Target, a bacterial AMMECR1 domain-containing protein: MDIYIKLAKETIKNYLLTKKTLNVPKDLPEELLAKRAGVFICFKNKGELRGCIGTFLPVYANIAEEIINNTIAAATQDHRFIPVSAVELDQLKITIDILSESVRIEDEEINQLDPKIYGIVVKSEDGYKTGLLLPDLEGVDTVEEQVSIACQKAGIDHYVENFFVYKFTVTRHEEK

Starting nanobody, numbered sequentially along its chain: EVQLVESGGGLVQAGGSLRLSCVASGITDSSGPLAWYRQPPGNERDWVATIFDDRTDYADSVKGRFTVSRDNAKNTLYLQMNSLEPEDTATYYCWDDQNLIWGQGTLVTVSS

Folding the sequences together gives this model.
């Protein structure tokens, strides 16, 4: 079992049964204990989205803590869904995306992006409107769709407003 | 329009205390983590503290000395900083990860 997935599973099991946040295991690889990144945690139950919460910039001490905290958030604090219950645990499937740093890209590069590989951030020129779209989303097959959806989420009218585009990649860990 | 405005910075002697505020305006959905970062002179921004729902977490360098809190009625994030040391000197920024926005920063200078 993937160590990232194992950590998330231990976290949600511990939290639902005890209402306590799992302490970071001391025997984790250095990548999890020493490096920082934004992390998205998504749960599905029988193929249906059950919760998906993450951080774009790291807001915890390391990736392990990011996974632990965002797992609890995705399970219990995604307001689109009621909190996950302990009886659901065996049916949940977990996806973990570890985000790269984002890089601003120019207009000519935007048309070259593969939305299966790159996520994007769009930001209005004045900086007050921001939207994010992860890579490899179902139903998002072109960069034009990706930009349109990200702008819609940000409240940017991409036909009339100037905006900047940033790209990033994810390292995806999936439960089979 | 979503904006974050920090205040409460200033000059303080080592061992002293300051309380920083971050007022959010135009935020209609702030269900994600809110964080404090700091940028020491000549350095990159470092994470300081996070509050998400009823959970808080702190960088090791500030644990036990700093307390993050929020007042949802005022849309305000706080950082209570006690037992300040010269290495706490930095520009302090609030970060709203869900809205992907920074505040403008407030300077804290801790003199020996």
């Amino acid at each position: 079992m993937d160590i990232y997935i194992k950590l998330a599973k231990e976290t949600i099991k511990n939290y639902l049964l005890t209402k306590k946040t799992l302490n970071v295991p001391k025997d984790l690889p250095e990548e999890l204990l020493a490096k920082r990144a934004g992390v998205f945690i998504c749960f599905k139950n029988k193929g249906e989205l059950r919760g998906c919460i993450g951080t774009f910039l790291p807001v915890y001490a390391n990736i392990a803590e990011e996974i632990i905290n965002n797992t609890i958030a995705a399970a219990t604090q995604d307001h689109r869904f009621i909190p996950v219950s302990a009886v659901e645990l065996d049916q949940l499937k977990i996806t973990i995306d570890i985000l790269s740093e984002s890089v601003r890209i120019e207009d000519e590069e935007i048309n070259q992006l593969d939305p299966k590989i790159y996520g994007i951030v769009v930001k209005s020129e004045d900086g007050y409107k921001t939207g994010l779209l992860l890579p490899d989303l179902e139903g998002v097959d072109t960069v034009e769709e990706q930009v349109s959806i990200a702008c819609q989420k940000a409240g940017i009218d991409h036909y009339v407003e100037n905006f900047f585009v940033y790209k990033f990649t994810v390292t995806r860990h999936e439960e089979k | 329009e979503v904006q974050l405005v920090e205040s409460g910075g200033g000059l303080v002697q080592a061992g002293g205390s300051l309380r920083l505020s971050c007022v959010a305006s135009g935020i209609t959905d702030s269900s994600g983590p809110l964080a404090w970062y700091r940028q020491p002179p000549g350095n990159e921004r470092d994470w300081v503290a996070t509050i998400f729902d009823d959970r808080t977490d702190y960088a090791d360098s500030v644990k036990g000395r700093f307390t993050v809190s929020r007042d949802n009625a005022k849309n305000t994030l706080y950082l209570q900083m006690n037992s300040l040391e010269p290495e706490d000197t930095a520009t302090y920024y609030c970060w709203d990860d869900q809205n992907l926005i920074w505040g403008q920063g407030t300077l804290v200078t801790v003199s020996s």

The structures and binding effects described here are plausible, but all were computed rather than measured.

## Variant 1: Thr50Arg and Asp97Leu

Replacing the binder's Thr50 (CDR2) with arginine and Asp97 (CDR3) with leucine greatly reduced predicted binding. In the starting design, the first template, Thr50 hydrogen-bonded to the backbone of target Val59, and Asp97 to that of target Phe56 and Leu57. The variant could not be placed reliably. Arginine may have been too long, and leucine's side chain cannot hydrogen-bond.

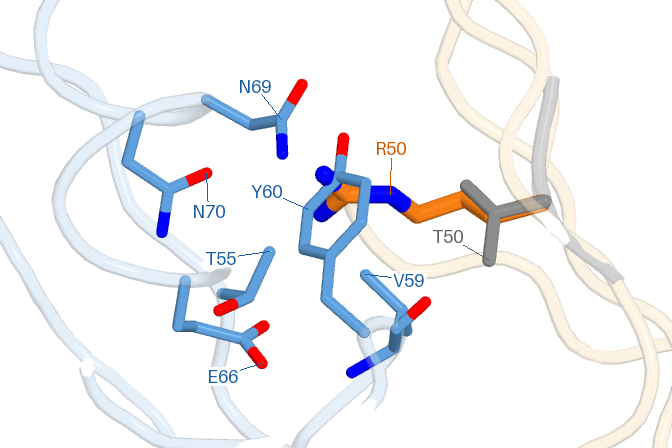
Thr50Arg overlaid on the template's pose, with the old side chain gray, the new one orange, and target residues including Val59 and Tyr60 blue. In every panel, a dashed line is a polar contact in that particular model; the discussion ignores those that don't recur across predictions.

## Variant 2: Ser30Pro and Asp57Tyr

With Ser30Pro (CDR1) and Asp57Tyr (CDR2), predicted binding improved. Position 30 made no lasting contact before or after. Asp57 had rested against target Tyr60, close to the like-charged Glu65. Tyrosine kept the Tyr60 contact, removed that repulsion and hydrogen-bonded to target Asn69. This suggested an explanation, although proline might also have stiffened CDR1. The variant became the template.

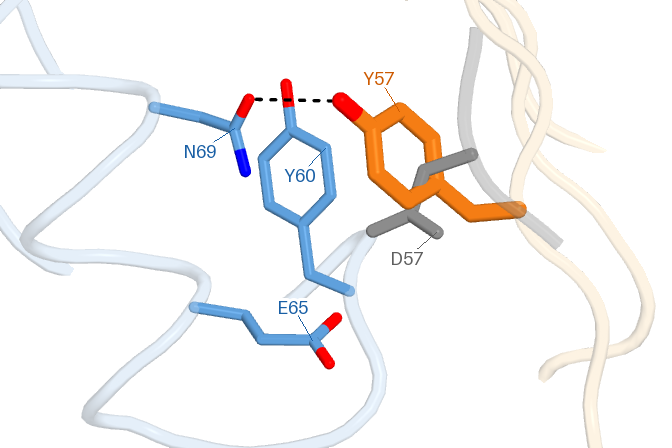
Asp57Tyr beside target Tyr60, Glu65 and Asn69.

## Variant 3: Arg55Met and Leu100Ala

Arg55Met (CDR2) with Leu100Ala (CDR3) scored far below the template, and no dependable binding position emerged. Arg55 had hydrogen-bonded to target Asn69, while Leu100 lay against target Phe56 and Thr130 through Leu132. Methionine lacks arginine's hydrogen-bond donors and alanine covers little surface, so either could have been responsible.

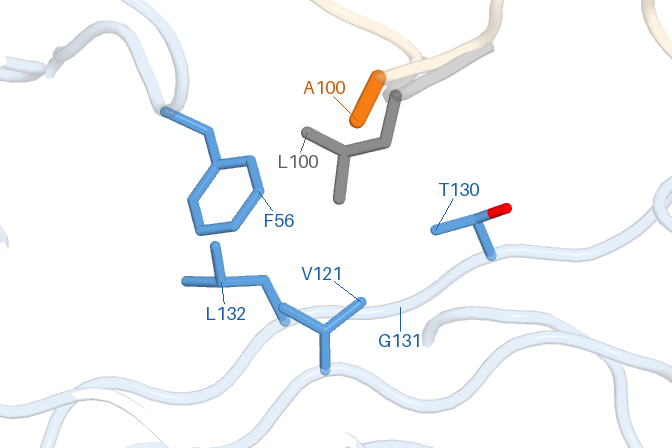
Leu100Ala overlaid on the template's pose, near target Phe56, Thr130 and Leu132.

## Variant 4: Tyr57His

Tyr57His left predicted binding essentially unchanged. Histidine still lay against target Tyr60, but the hydrogen bond to target Asn69 disappeared, as did one between binder Asp29 and target His79. A ring without negative charge apparently sufficed here. The template kept tyrosine.

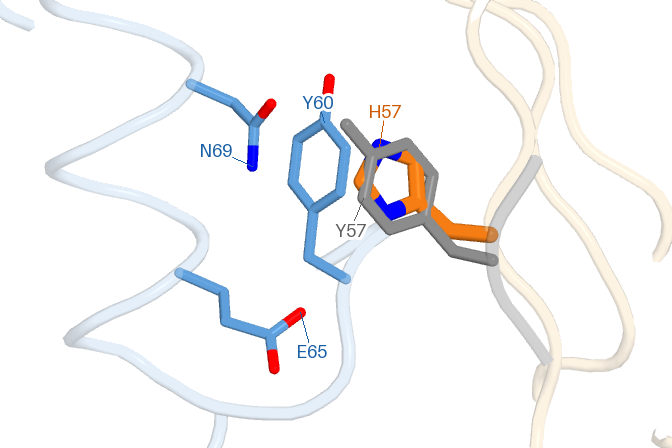
Tyr57His beside target Tyr60, Glu65 and Asn69.

## Variant 5: Ser31Asn and Pro33Ile

The predicted effect of Ser31Asn and Pro33Ile, both in CDR1, was strongly negative. Ser31 had only grazed target Gln77 and His79, whereas Pro33 sat against target Val59. With both side chains enlarged, the binder's placement became uncertain, and their effects could not be separated.

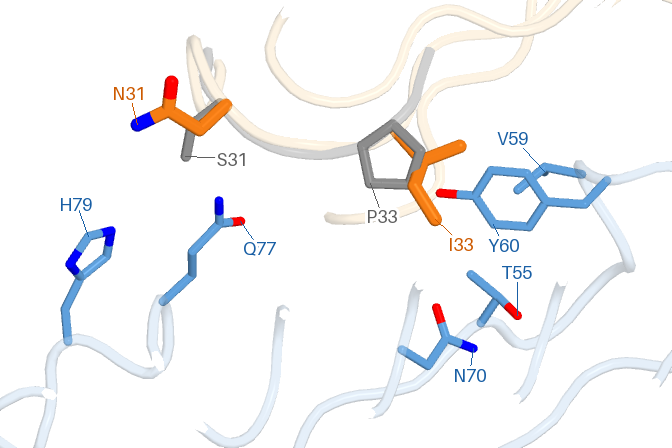
Ser31Asn and Pro33Ile overlaid on the template's pose, near target Val59, Gln77 and His79.

## Variant 6: Thr50Met and Arg55Gln

Thr50Met with Arg55Gln gave a much poorer predicted binder, with no trustworthy pose. Methionine removed the hydroxyl suited to the backbone of target Val59. Glutamine remained polar but, being shorter than arginine, might not have reached target Asn69.

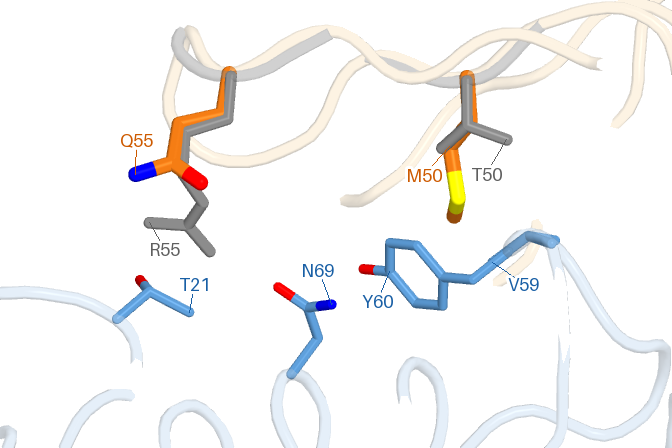
Thr50Met and Arg55Gln overlaid on the template's pose, near target Thr21, Val59, Tyr60 and Asn69.

## Variant 7: Pro33Ile

With Pro33Ile alone, the modelled interface deteriorated sharply and the binder found no reliable position. This replacement was therefore sufficient to disrupt this template, without Ser31Asn. Isoleucine is nonpolar too, so proline's compact shape against target Val59, or its restraint of the loop, probably mattered in this setting.

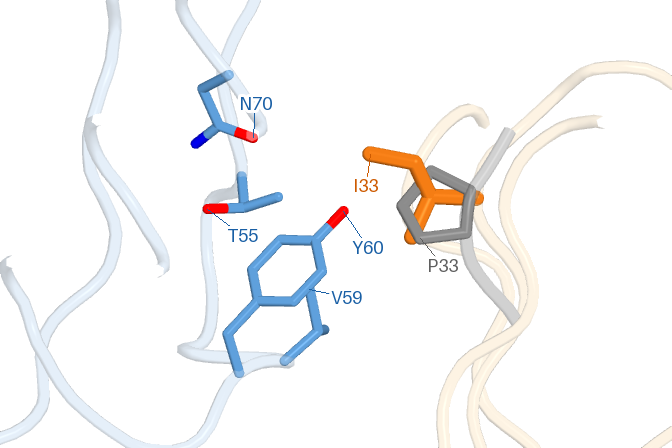
Pro33Ile near target Thr55, Val59, Tyr60 and Asn70.

## Variant 8: Asp29Ser and Thr50Leu

Predicted binding fell steeply with Asp29Ser (CDR1) and Thr50Leu, leaving the pose unresolved. Serine shortened and neutralized the side chain that had hydrogen-bonded to target His79. Leucine offered nonpolar contact to target Val59, but nothing for its backbone.

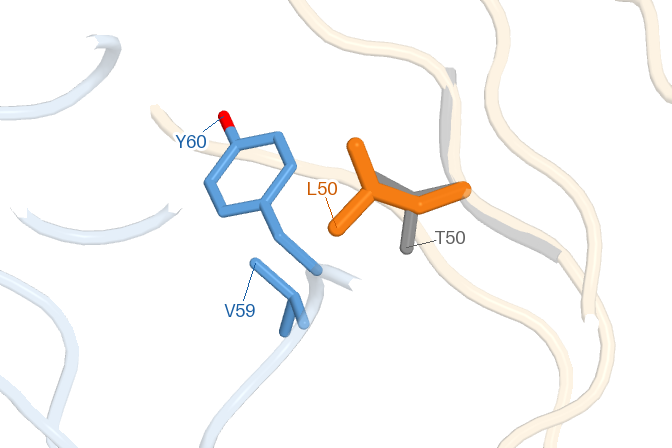
Thr50Leu overlaid on the template's pose, beside target Val59 and Tyr60.

## Variant 9: Asp97Asn

Asp97Asn produced a better predicted binder. Aspartate had hydrogen-bonded to the backbone of target Phe56 and Leu57; asparagine bonded to that of Gly54 and Phe56, still touching Thr55. An amide can donate as well as accept hydrogen bonds and carries no charge to bury, which probably suited this stretch of backbone. The gain came even though binder Leu100 lost contact with target Leu132. Asn97 joined the template.

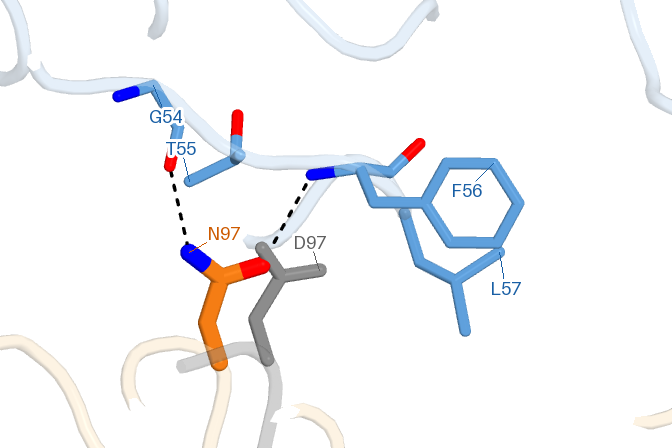
Asp97Asn alongside target Gly54, Thr55, Phe56 and Leu57.

## Variant 10: Asp29Ser and Thr50Phe

Asp29Ser combined with Thr50Phe scored far below the new template and could not be positioned with confidence. Phenylalanine put a bulky ring where threonine had fitted against target Val59 and Tyr60. Because Asp29, the partner of target His79, again changed alongside Thr50, its own importance stayed unclear.

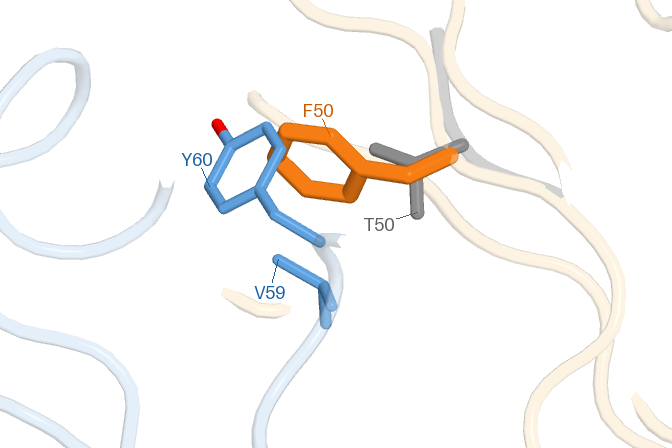
Thr50Phe overlaid on the template's pose, beside target Val59 and Tyr60.

## Variant 11: Thr50Asp and Leu100Ile

Thr50Asp and Leu100Ile had a large negative predicted effect, and no credible complex formed. Aspartate is fairly small, but would bring charge against target Val59 and cannot donate a hydrogen bond as threonine does. Isoleucine's branching near the main chain might have disturbed the bond from Leu100's backbone to target Thr130.

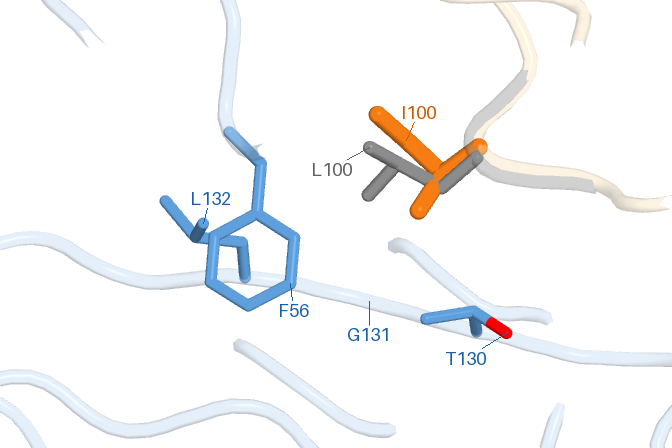
Leu100Ile overlaid on the template's pose, near target Phe56, Thr130, Gly131 and Leu132.

## Variant 12: Thr50Trp

Thr50Trp on its own greatly reduced predicted binding and left the binder without a settled pose. Tryptophan was probably too large for the space beside target Val59 and Tyr60. Every replacement tried here had also removed threonine's hydroxyl, suggesting a need for both small size and the bond to Val59's backbone, though only tryptophan was tested alone.

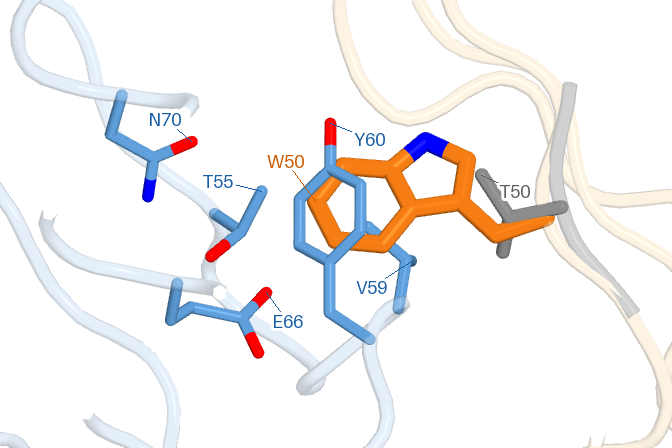
Thr50Trp overlaid on the template's pose, near target Val59, Tyr60, Glu66 and Asn70.

## Variant 13: Phe52Asn and Asp53Gly

The modelled interface improved with Phe52Asn and Asp53Gly, both in CDR2. Phenylalanine had leaned on target Asn69, Ala73 and Gln77; asparagine instead hydrogen-bonded to target Tyr60 and Asn69. Asp53 had merely brushed target Gln77, and glycine made no persistent contact. An amide may have suited these polar neighbours better, or glycine may have eased the loop's turn. Both were carried into the template.

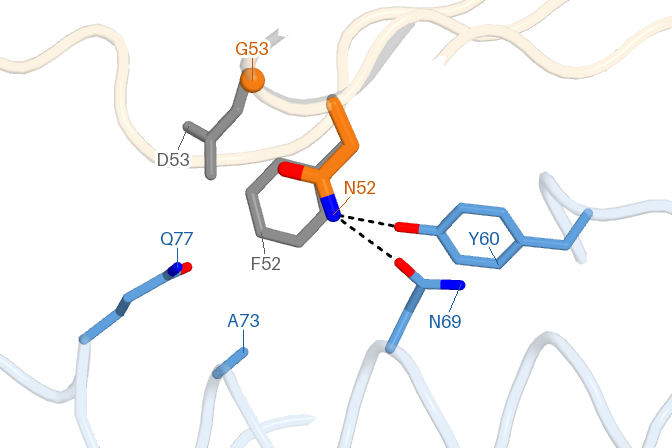
Phe52Asn and Asp53Gly near target Tyr60, Asn69, Ala73 and Gln77.

## Variant 14: Pro33Ile and Tyr57His

Predicted binding was about the same with Pro33Ile and Tyr57His. Isoleucine only skimmed target Val59, Tyr60 and their neighbours. Histidine retained the Tyr60 contact and the bond to target Asn69, but no longer touched target Glu65. Binder Ser31 gained hydrogen bonds to target Gln77 and His79, while binder Asn52 lost its bond to Asn69. Tolerance of Ile33 thus seemed to depend on surrounding residues, though the contacts did not clearly show why. The template was retained.

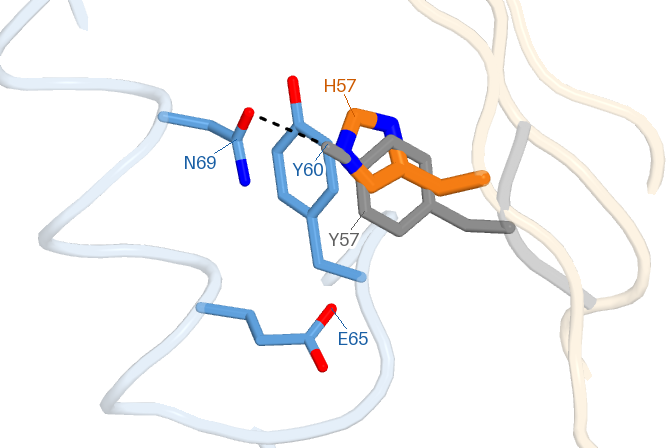
Tyr57His next to target Tyr60, Glu65 and Asn69.

## Variant 15: Asn52Asp and Arg55Leu

Asn52Asp with Arg55Leu made a poorer predicted binder. Aspartate kept the hydrogen bond to target Tyr60 but lost that to Asn69, perhaps for lack of a donor. Leucine scarcely reached target Thr21, where arginine had rested, and binder Asp29 lost its hold on target His79. Neither replacement was isolated or kept.

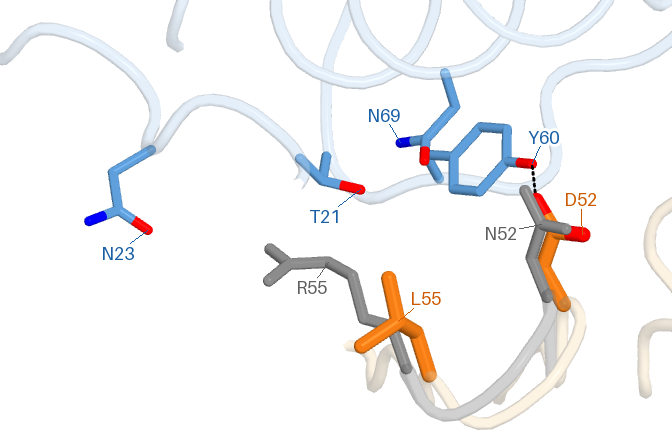
Asn52Asp and Arg55Leu near target Thr21, Asn23, Tyr60 and Asn69.

## The resulting design

Variant 13 was the best overall, a far better predicted binder than the start, with a confidently modelled interface. It carried Ser30Pro, Phe52Asn, Asp53Gly, Asp57Tyr and Asp97Asn.

Final sequence: EVQLVESGGGLVQAGGSLRLSCVASGITDPSGPLAWYRQPPGNERDWVATINGDRTYYADSVKGRFTVSRDNAKNTLYLQMNSLEPEDTATYYCWDNQNLIWGQGTLVTVSS

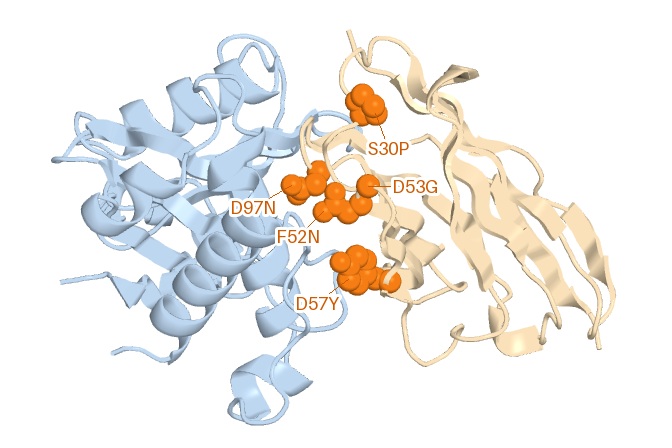
The final complex, with the target pale blue, the binder pale orange and side chains differing from the start as orange spheres.

## What the target wants

The predictions favored a binder that combined backbone hydrogen bonds with close nonpolar contact along target Gly54 through Ala61. Binder Thr50 supplied a small hydroxyl-bearing side chain at Val59, and Asn97 a neutral amide at Gly54 and Phe56. Binder Tyr37, Trp47, Trp95 and Trp102 lined the same stretch with aromatic rings, but were never varied.

Around target Tyr60, Glu65 and Asn69, the predictions favored an amide at binder position 52, paired with Gly53, and tyrosine or histidine at 57. Pro33 was the safer choice against target Val59. Binder Asp29, Arg55 and Leu100 seemed worth keeping, although none was replaced alone. The features to avoid were bulk or loss of the hydroxyl at 50, aspartate at 97, and probably negative charge at 52 and 57.